User: The target is a HicB family antitoxin from Parasutterella, possibly just one domain of it, and the binder is a nanobody.

Target sequence: MTVNMLRYKGYEGSVDCDFSDNLLTGRVLGVRCGLVYEAQTLIELQKAFHQTVDDYLAYCKNENISPEKPFSGNLNIRLGSERHQALAAYARKHGIKINDVIRSAIDRFVQE

Starting design: EVQLVESGGGLVQAGGSLRLSCVASGITLSIFSLAWYRQPPGNERDWVATIGLSYTNYADSVKGRFTVSRDNAKNTLYLQMNSLEPEDTATYYCWDKSHKIWGQGTLVTVSS

Backbone model:
Amino acid sequence: MTVNMLRYKGYEGSVDCDFSDNLLTGRVLGVRCGLVYEAQTLIELQKAFHQTVDDYLAYCKNENISPEKPFSGNLNIRLGSERHQALAAYARKHGIKINDVIRSAIDRFVQE
Amino acid sequence: EVQLVESGGGLVQAGGSLRLSCVASGITLSIFSLAWYRQPPGNERDWVATIGLSYTNYADSVKGRFTVSRDNAKNTLYLQMNSLEPEDTATYYCWDKSHKIWGQGTLVTVSS
Repeated sequence: MTVNMLRYKGYEGSVDCDFSDNLLTGRVLGVRCGLVYEAQTLIELQKAFHQTVDDYLAYCKNENISPEKPFSGNLNIRLGSERHQALAAYARKHGIKINDVIRSAIDRFVQE
Repeated sequence: EVQLVESGGGLVQAGGSLRLSCVASGITLSIFSLAWYRQPPGNERDWVATIGLSYTNYADSVKGRFTVSRDNAKNTLYLQMNSLEPEDTATYYCWDKSHKIWGQGTLVTVSS
């Protein structure tokens, strides 16, 4: 049985045991501002995660900031000039976008 | 130069009250990930309370007796401790997990 991400409103949160502090801890993944939550039971940890996400969203709304989304679909990669050139040539030859070639390659490699 | 400084500890009789303060200098306290911990003499450090933007969470041993709060204008975290018991005797620390900074601690002694 695979453990053990909390999920709420499209966010994921980790679950960790901190035996030195006799505590359960976690953080909201994919958000840069360091959202951390703590509790002494699993039920309370889930509540703390939910409240942490709600606090973050309320903060963003009050400050007129767009909330960060986990897994935006955007990333920066370094292909090197040779792979980049080969990729561009392939896309041009077949009349498709570079982005579509990459998406297809990823789907094939991770079998989706 | 960056530090958290706790104050307000002291000797108090059982049933009494104290208000602890934690003032940050050199940084702004985290909006989402602030906590109080305590270390009883000769024992491991225990989590006491956590405060985010709009939520609080408490260890069962202090629930209903302690209240955590913050004053962002004064860059200060507070712990109001009521109905103190001898088992509350400890050095109390504030913790900003996002900045990974502990305070130096303030001693609270509760006499019977």

How does this design sit on the target?

Advisor: The prediction finds no reliable placement for it. All structures and outcomes here are computed, and none comes from an experiment. Residues are numbered sequentially along each chain, without an antibody numbering scheme. Every substitution is in the binder, and each mutant is compared with the template, the best design so far.

User: What does F32Y do in CDR1?

Advisor: It is predicted to boost binding and becomes the template. The binder now takes a defined position, with Y32 lying against the target's C33 and L35 and hydrogen bonding to the C33 backbone. Tyrosine keeps the aromatic ring and adds a hydroxyl, which may help settle the loop there.

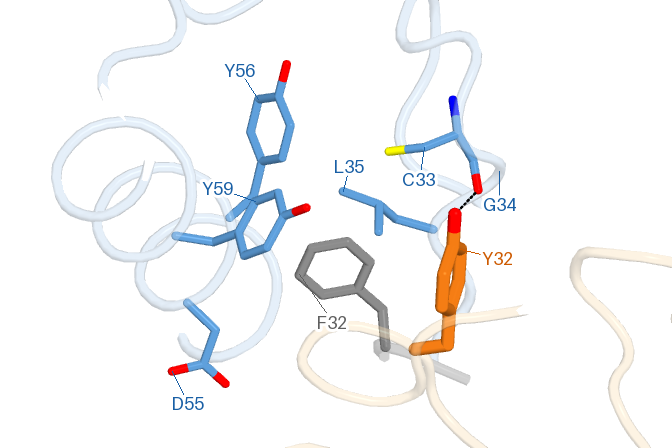
F32Y near the target's C33, G34 and L35, with the old side chain gray, the new one orange and target residues blue. Throughout, dashed lines are the polar contacts of just the one model drawn; the discussion ignores those that don't recur across predictions.

User: What about Y32R+N57H+K97N?

Advisor: That mutant ranks far worse and has no dependable pose. Besides Y32, it replaces N57 in CDR2, which hydrogen bonds to the target's E38 backbone and touches A39, and K97 in CDR3, which rests on the target's V36 and forms a salt bridge with E38. With all three loops changed, no single substitution can be blamed.

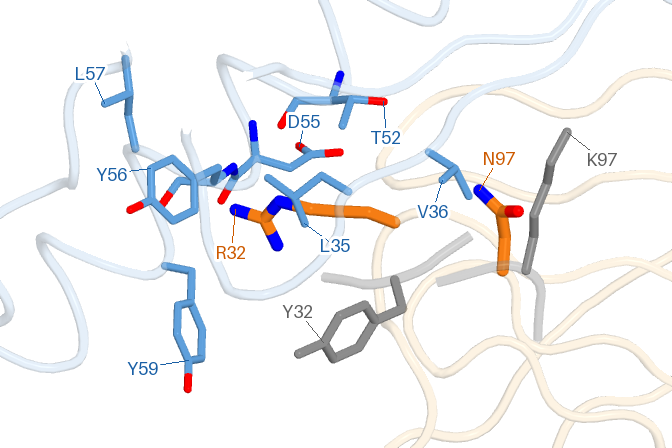
Y32R and K97N laid onto the template's pose, with target residues including L35, V36 and Y56.

User: And S98N in CDR3?

Advisor: Predicted affinity decreases, and the placement becomes uncertain. S98 hydrogen bonds to the backbone of the target's G34, and the longer asparagine may not reproduce that bond in this template.

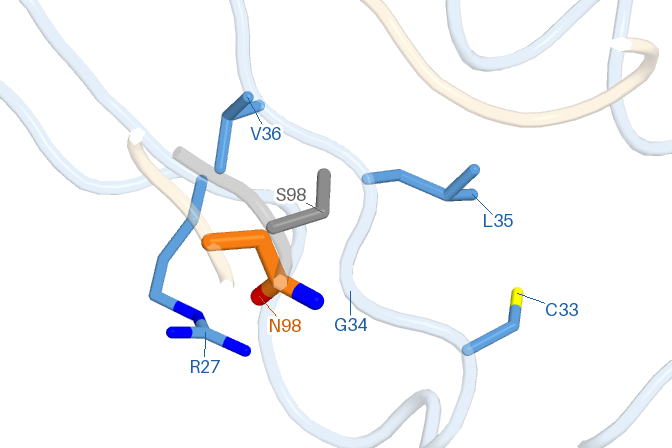
S98N near the target's R27, G34 and V36.

User: How does Y55N fare in CDR2?

Advisor: It comes out far behind in the prediction, without a settled pose. Y55 nestles against the target's Y37, A48 and Q51 and hydrogen bonds to the E38 backbone. Asparagine can hydrogen bond too, but probably cannot cover the surface that the ring does.

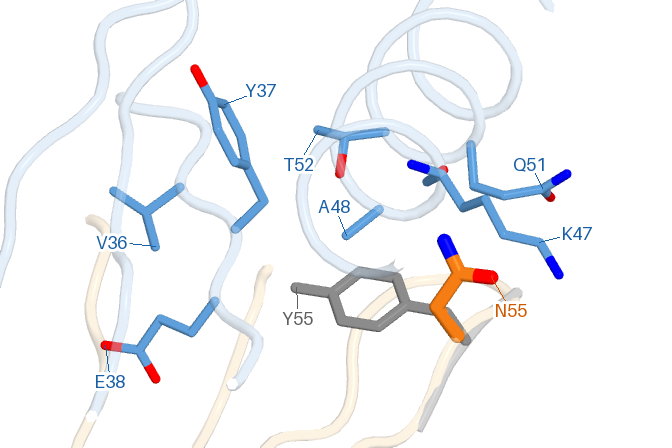
Y55N laid onto the template's pose, among the target's Y37, E38, A48 and Q51.

User: What if the substitution is Y32N?

Advisor: It is predicted to diminish binding sharply, and the binder loses its defined position. A small amide replaces the ring lying on the target's C33 and L35. Since phenylalanine also gives no clear pose, the ring and the hydroxyl may both contribute.

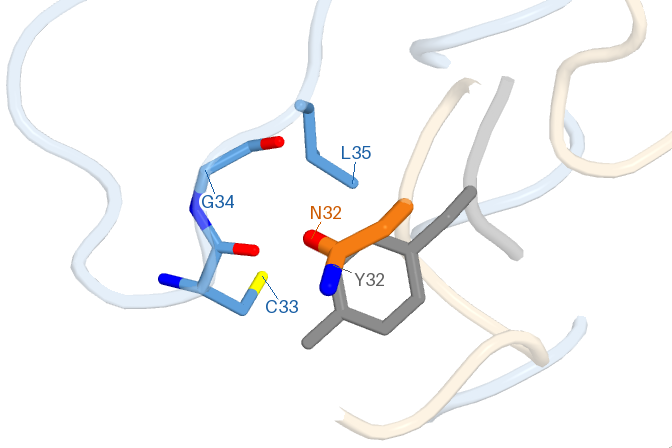
Y32N beside the target's C33, G34 and L35.

User: What happens with L53H in CDR2?

Advisor: It is predicted to be harmless but no help, so the template stays. Histidine leans on the target's D55 just as leucine does, suggesting that this contact does not need a purely hydrophobic side chain.

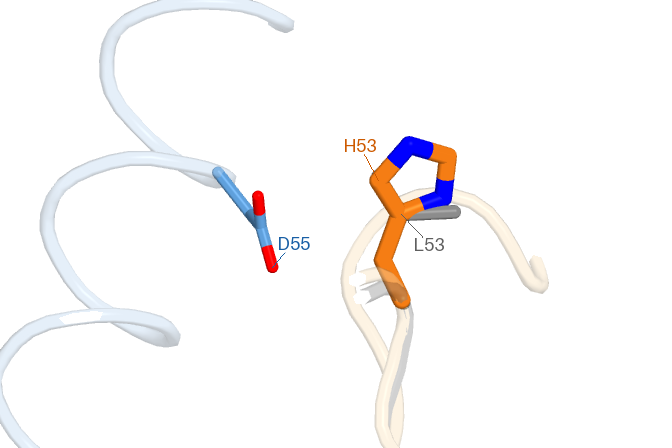
L53H next to the target's D55.

User: And Y55W?

Advisor: Predicted affinity increases, and this mutant is the new template. W55 keeps the contacts with the target's Y37, A48 and Q51. It rests against E38 instead of bonding to its backbone, and gains a hydrogen bond to the target's T52. The binder's I31 also picks up a contact with the target's Y56. The broader indole, with its NH donor, seems to suit this partly polar patch between strand and helix.

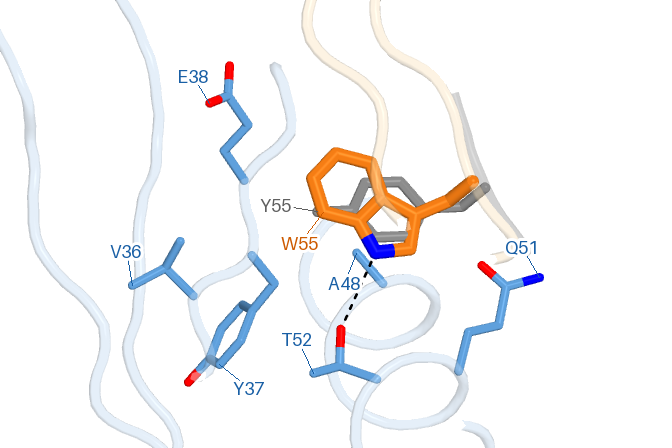
Y55W among the target's Y37, E38, A48, Q51 and T52.

User: What does S30I do in CDR1?

Advisor: It ranks better and is carried forward. Both serine and isoleucine only graze the target's Y59, and the binder's S54 loses a contact with the target's Q51, so the contacts do not explain the gain.

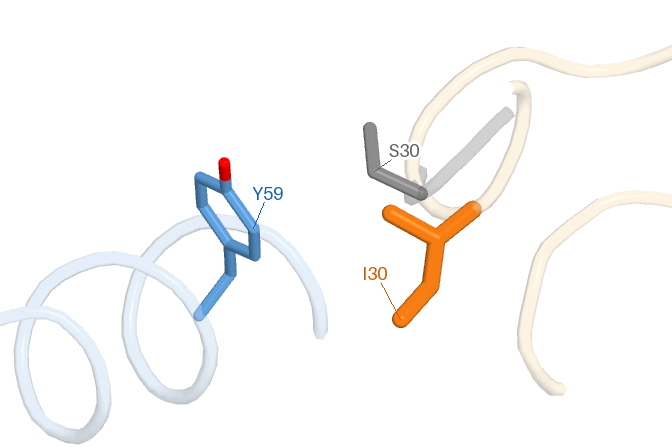
S30I near the target's Y59.

User: How about S33W in the same loop?

Advisor: It is predicted to be very harmful, leaving no reliable pose. S33 hydrogen bonds to the backbone of the target's V36. That means a close approach to the target's strand, where an indole probably has too little room.

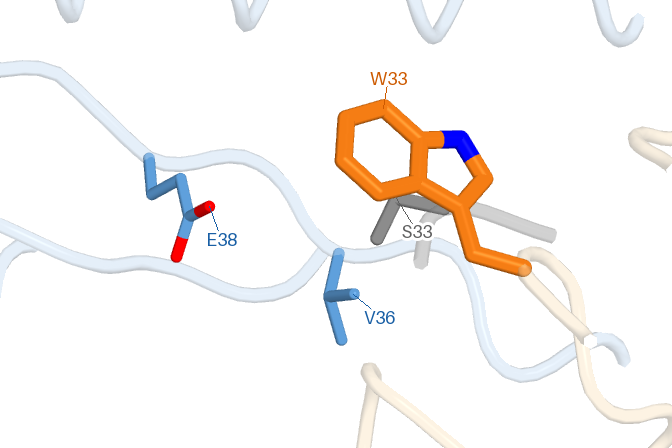
S33W by the target's V36 and E38.

User: What comes of I30S+T56S+S98N?

Advisor: This mutant comes out ahead in the prediction and becomes the template. Position 30 returns to serine and still only brushes the target's Y59, while neither residue at CDR2 position 56 makes a lasting contact. N98 trades the bond to the target's G34 backbone for a hydrogen bond to R27, while lying against G34. The binder's Y32 loses its bond to the target's C33 backbone, so that bond appears dispensable here.

The new link to R27 is a plausible contributor, but no substitution is isolated. S98N alone ranks worse on an earlier template, so its effect may depend on the rest of the binder.

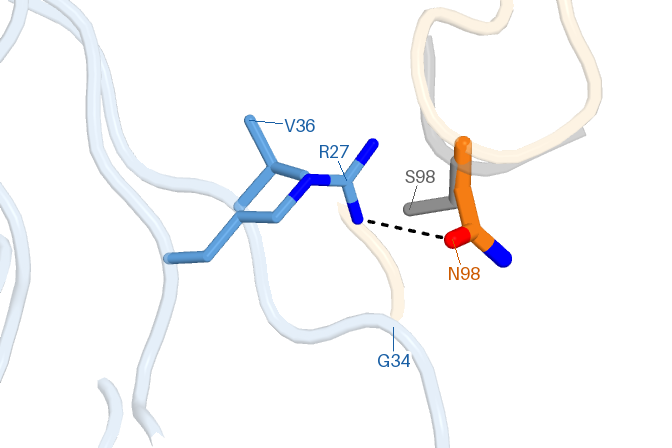
S98N with the target's R27, G34 and V36.

User: What about I31F in CDR1?

Advisor: It is predicted to diminish binding. I31 sits against the target's L35, Y56 and Y59. Phenylalanine keeps L35 and Y59 and reaches C33, but gives up Y56. Although the binder's S30 now lies closer against the target's Y59, the branched isoleucine seems to fit this hydrophobic cluster better than a flat ring.

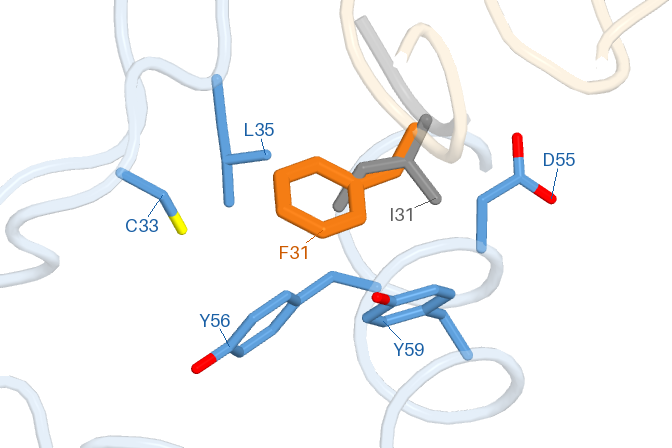
I31F among the target's C33, L35, Y56 and Y59.

User: And L53G?

Advisor: Predicted affinity decreases steeply, and the pose is no longer dependable. Glycine removes the side chain resting on the target's D55 and may loosen CDR2. As histidine is tolerated, some bulk here seems to matter more than leucine itself.

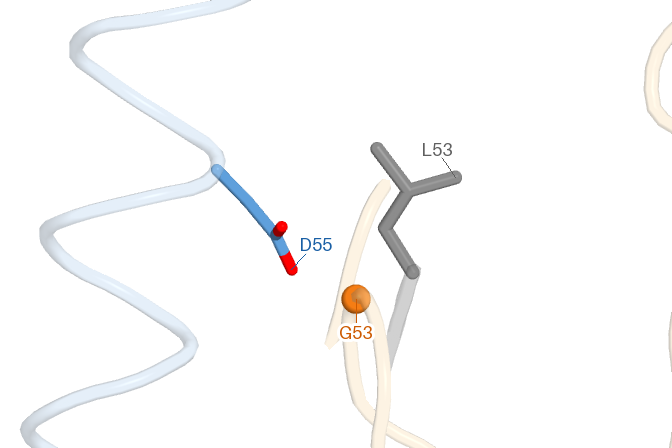
L53G laid onto the template's pose, beside the target's D55.

User: How does S33M do?

Advisor: It ranks far worse, with no clear placement. Methionine is flexible, but it cannot replace serine's hydrogen bond to the target's V36 backbone and may also crowd the strand.

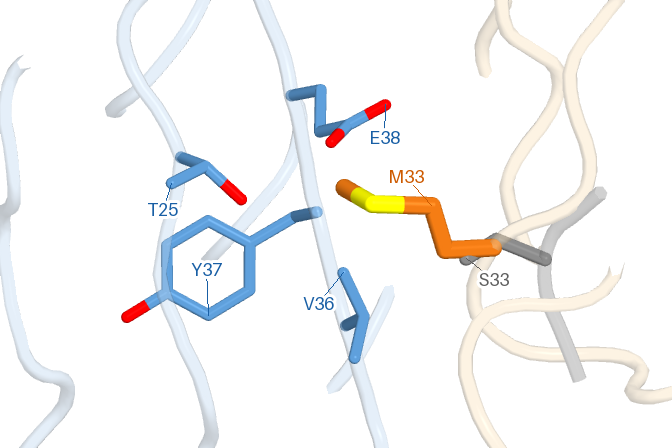
S33M laid onto the template's pose, near the target's T25, V36, Y37 and E38.

User: And S33G?

Advisor: This too is predicted to be very harmful, and the pose is again uncertain. Glycine cannot crowd anything, so size alone does not explain this position. The shared loss of serine's bond to the target's V36 backbone is a likelier cause.

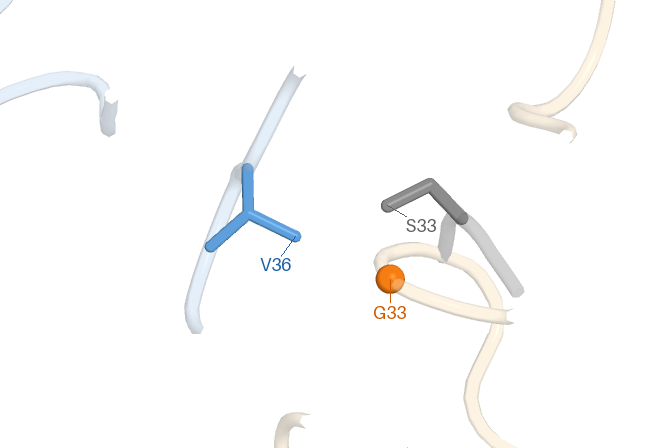
S33G next to the target's V36.

User: What does S33D+A35F+S54Y give?

Advisor: It falls far behind in the prediction and has no settled pose. Aspartate replaces the S33 hydroxyl with a charge, and phenylalanine adds bulk where A35, also in CDR1, just reaches the target's E38. Tyrosine replaces S54 in CDR2, which in this template touches the target's Q51 and hydrogen bonds to D55 through both backbone and side chain. Any of these could be responsible.

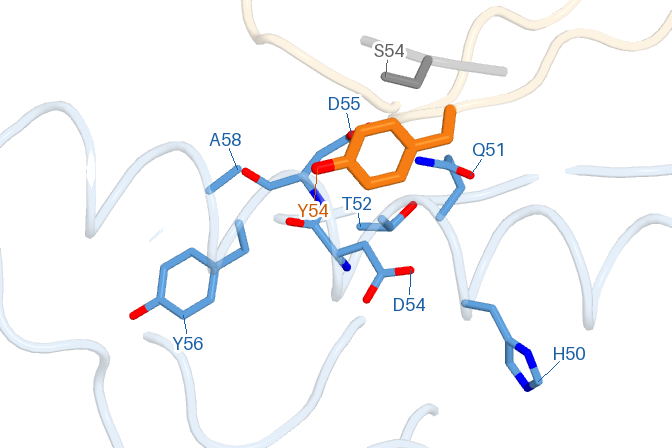
S54Y laid onto the template's pose, with target residues including Q51, T52 and D55.

User: What about Y32E?

Advisor: Predicted binding is greatly diminished. Y32 now lies on the target's C33 and G34, whereas glutamate only skims L35. The binder's N98 also loses its hydrogen bond to the target's R27. A charged chain appears to be a poor substitute for the ring, with effects reaching CDR3.

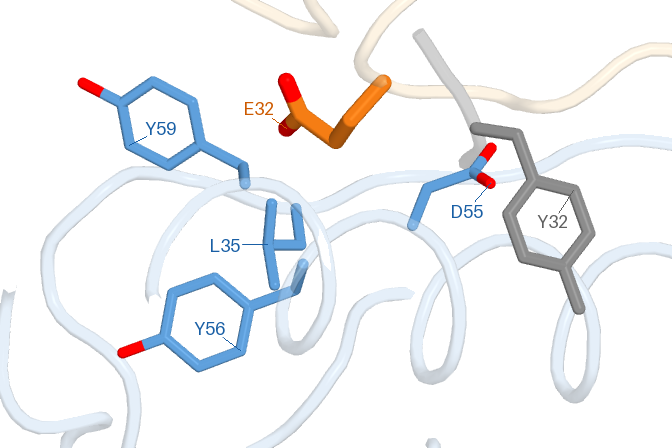
Y32E, with the old binder laid onto the new pose, near the target's L35, D55, Y56 and Y59.

User: How does S54A+Y58W+N98S fare?

Advisor: It ranks much worse, and no placement is reliable. Alanine removes the S54 hydroxyl that bonds to the target's D55, and serine replaces the N98 amide that reaches the target's R27. Tryptophan enlarges CDR2 position 58, which has only a faint contact with the target's Q40. The lost hydrogen bonds are plausible causes, but the three effects cannot be separated.

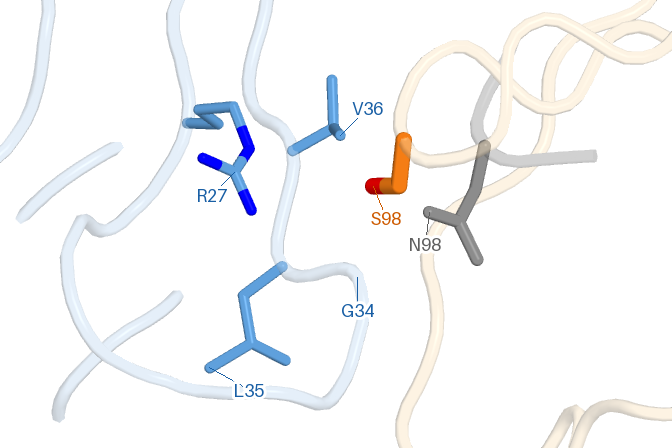
N98S near the target's R27, G34, L35 and V36.

User: And S54P?

Advisor: Predicted affinity decreases greatly, and the binder has no defined position. Proline lacks both a hydroxyl and a backbone NH, so it cannot donate either hydrogen bond to the target's D55. Its ring may also distort CDR2 beside the binder's W55.

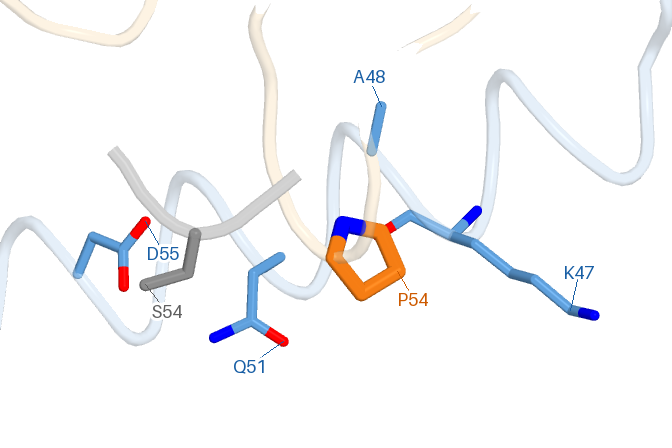
S54P laid onto the template's pose, near the target's A48, Q51 and D55.

User: Which design is best overall?

Advisor: It is the template carrying F32Y+Y55W+T56S+S98N, which ranks far better than the start and has a confidently predicted interface.

Final design: EVQLVESGGGLVQAGGSLRLSCVASGITLSIYSLAWYRQPPGNERDWVATIGLSWSNYADSVKGRFTVSRDNAKNTLYLQMNSLEPEDTATYYCWDKNHKIWGQGTLVTVSS

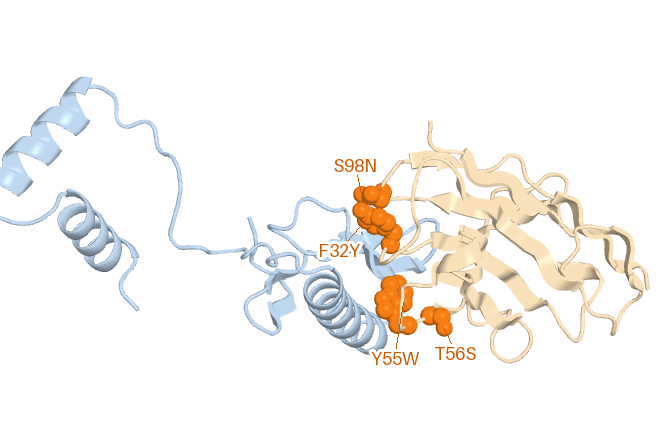
The whole final complex, with the target pale blue, the binder pale orange and side chains that differ from the start as orange spheres.

User: What does this target want from a binder?

Advisor: The predictions favor a binder that covers the target's stretch from C33 to Q40 and the neighboring helix. In CDR1, that means isoleucine at 31 against the target's L35, Y56 and Y59, tyrosine at 32 over C33 and G34, and serine at 33 bonding to the V36 backbone. In CDR2, they favor leucine or histidine at 53 and serine at 54, both meeting the target's D55. At 55 they favor a large aromatic, preferably tryptophan, which lies against the target's Y37, A48 and Q51 and bonds to T52.

Other modelled contacts are not tested singly in this design. The binder's T50 and N57 hydrogen bond to the target's E38, its N98 bonds to R27, and its K97 rests on T25. In the framework, W47 touches the target's D21, L23 and Q40, and K63 pairs with the target's E44, while D46 sits close to the target's like-charged D21, a possible liability.

The predictions argue against replacing the binder's S33 or S54, and against phenylalanine at 31, asparagine or a charge at 32, glycine at 53 and a small polar side chain at 55.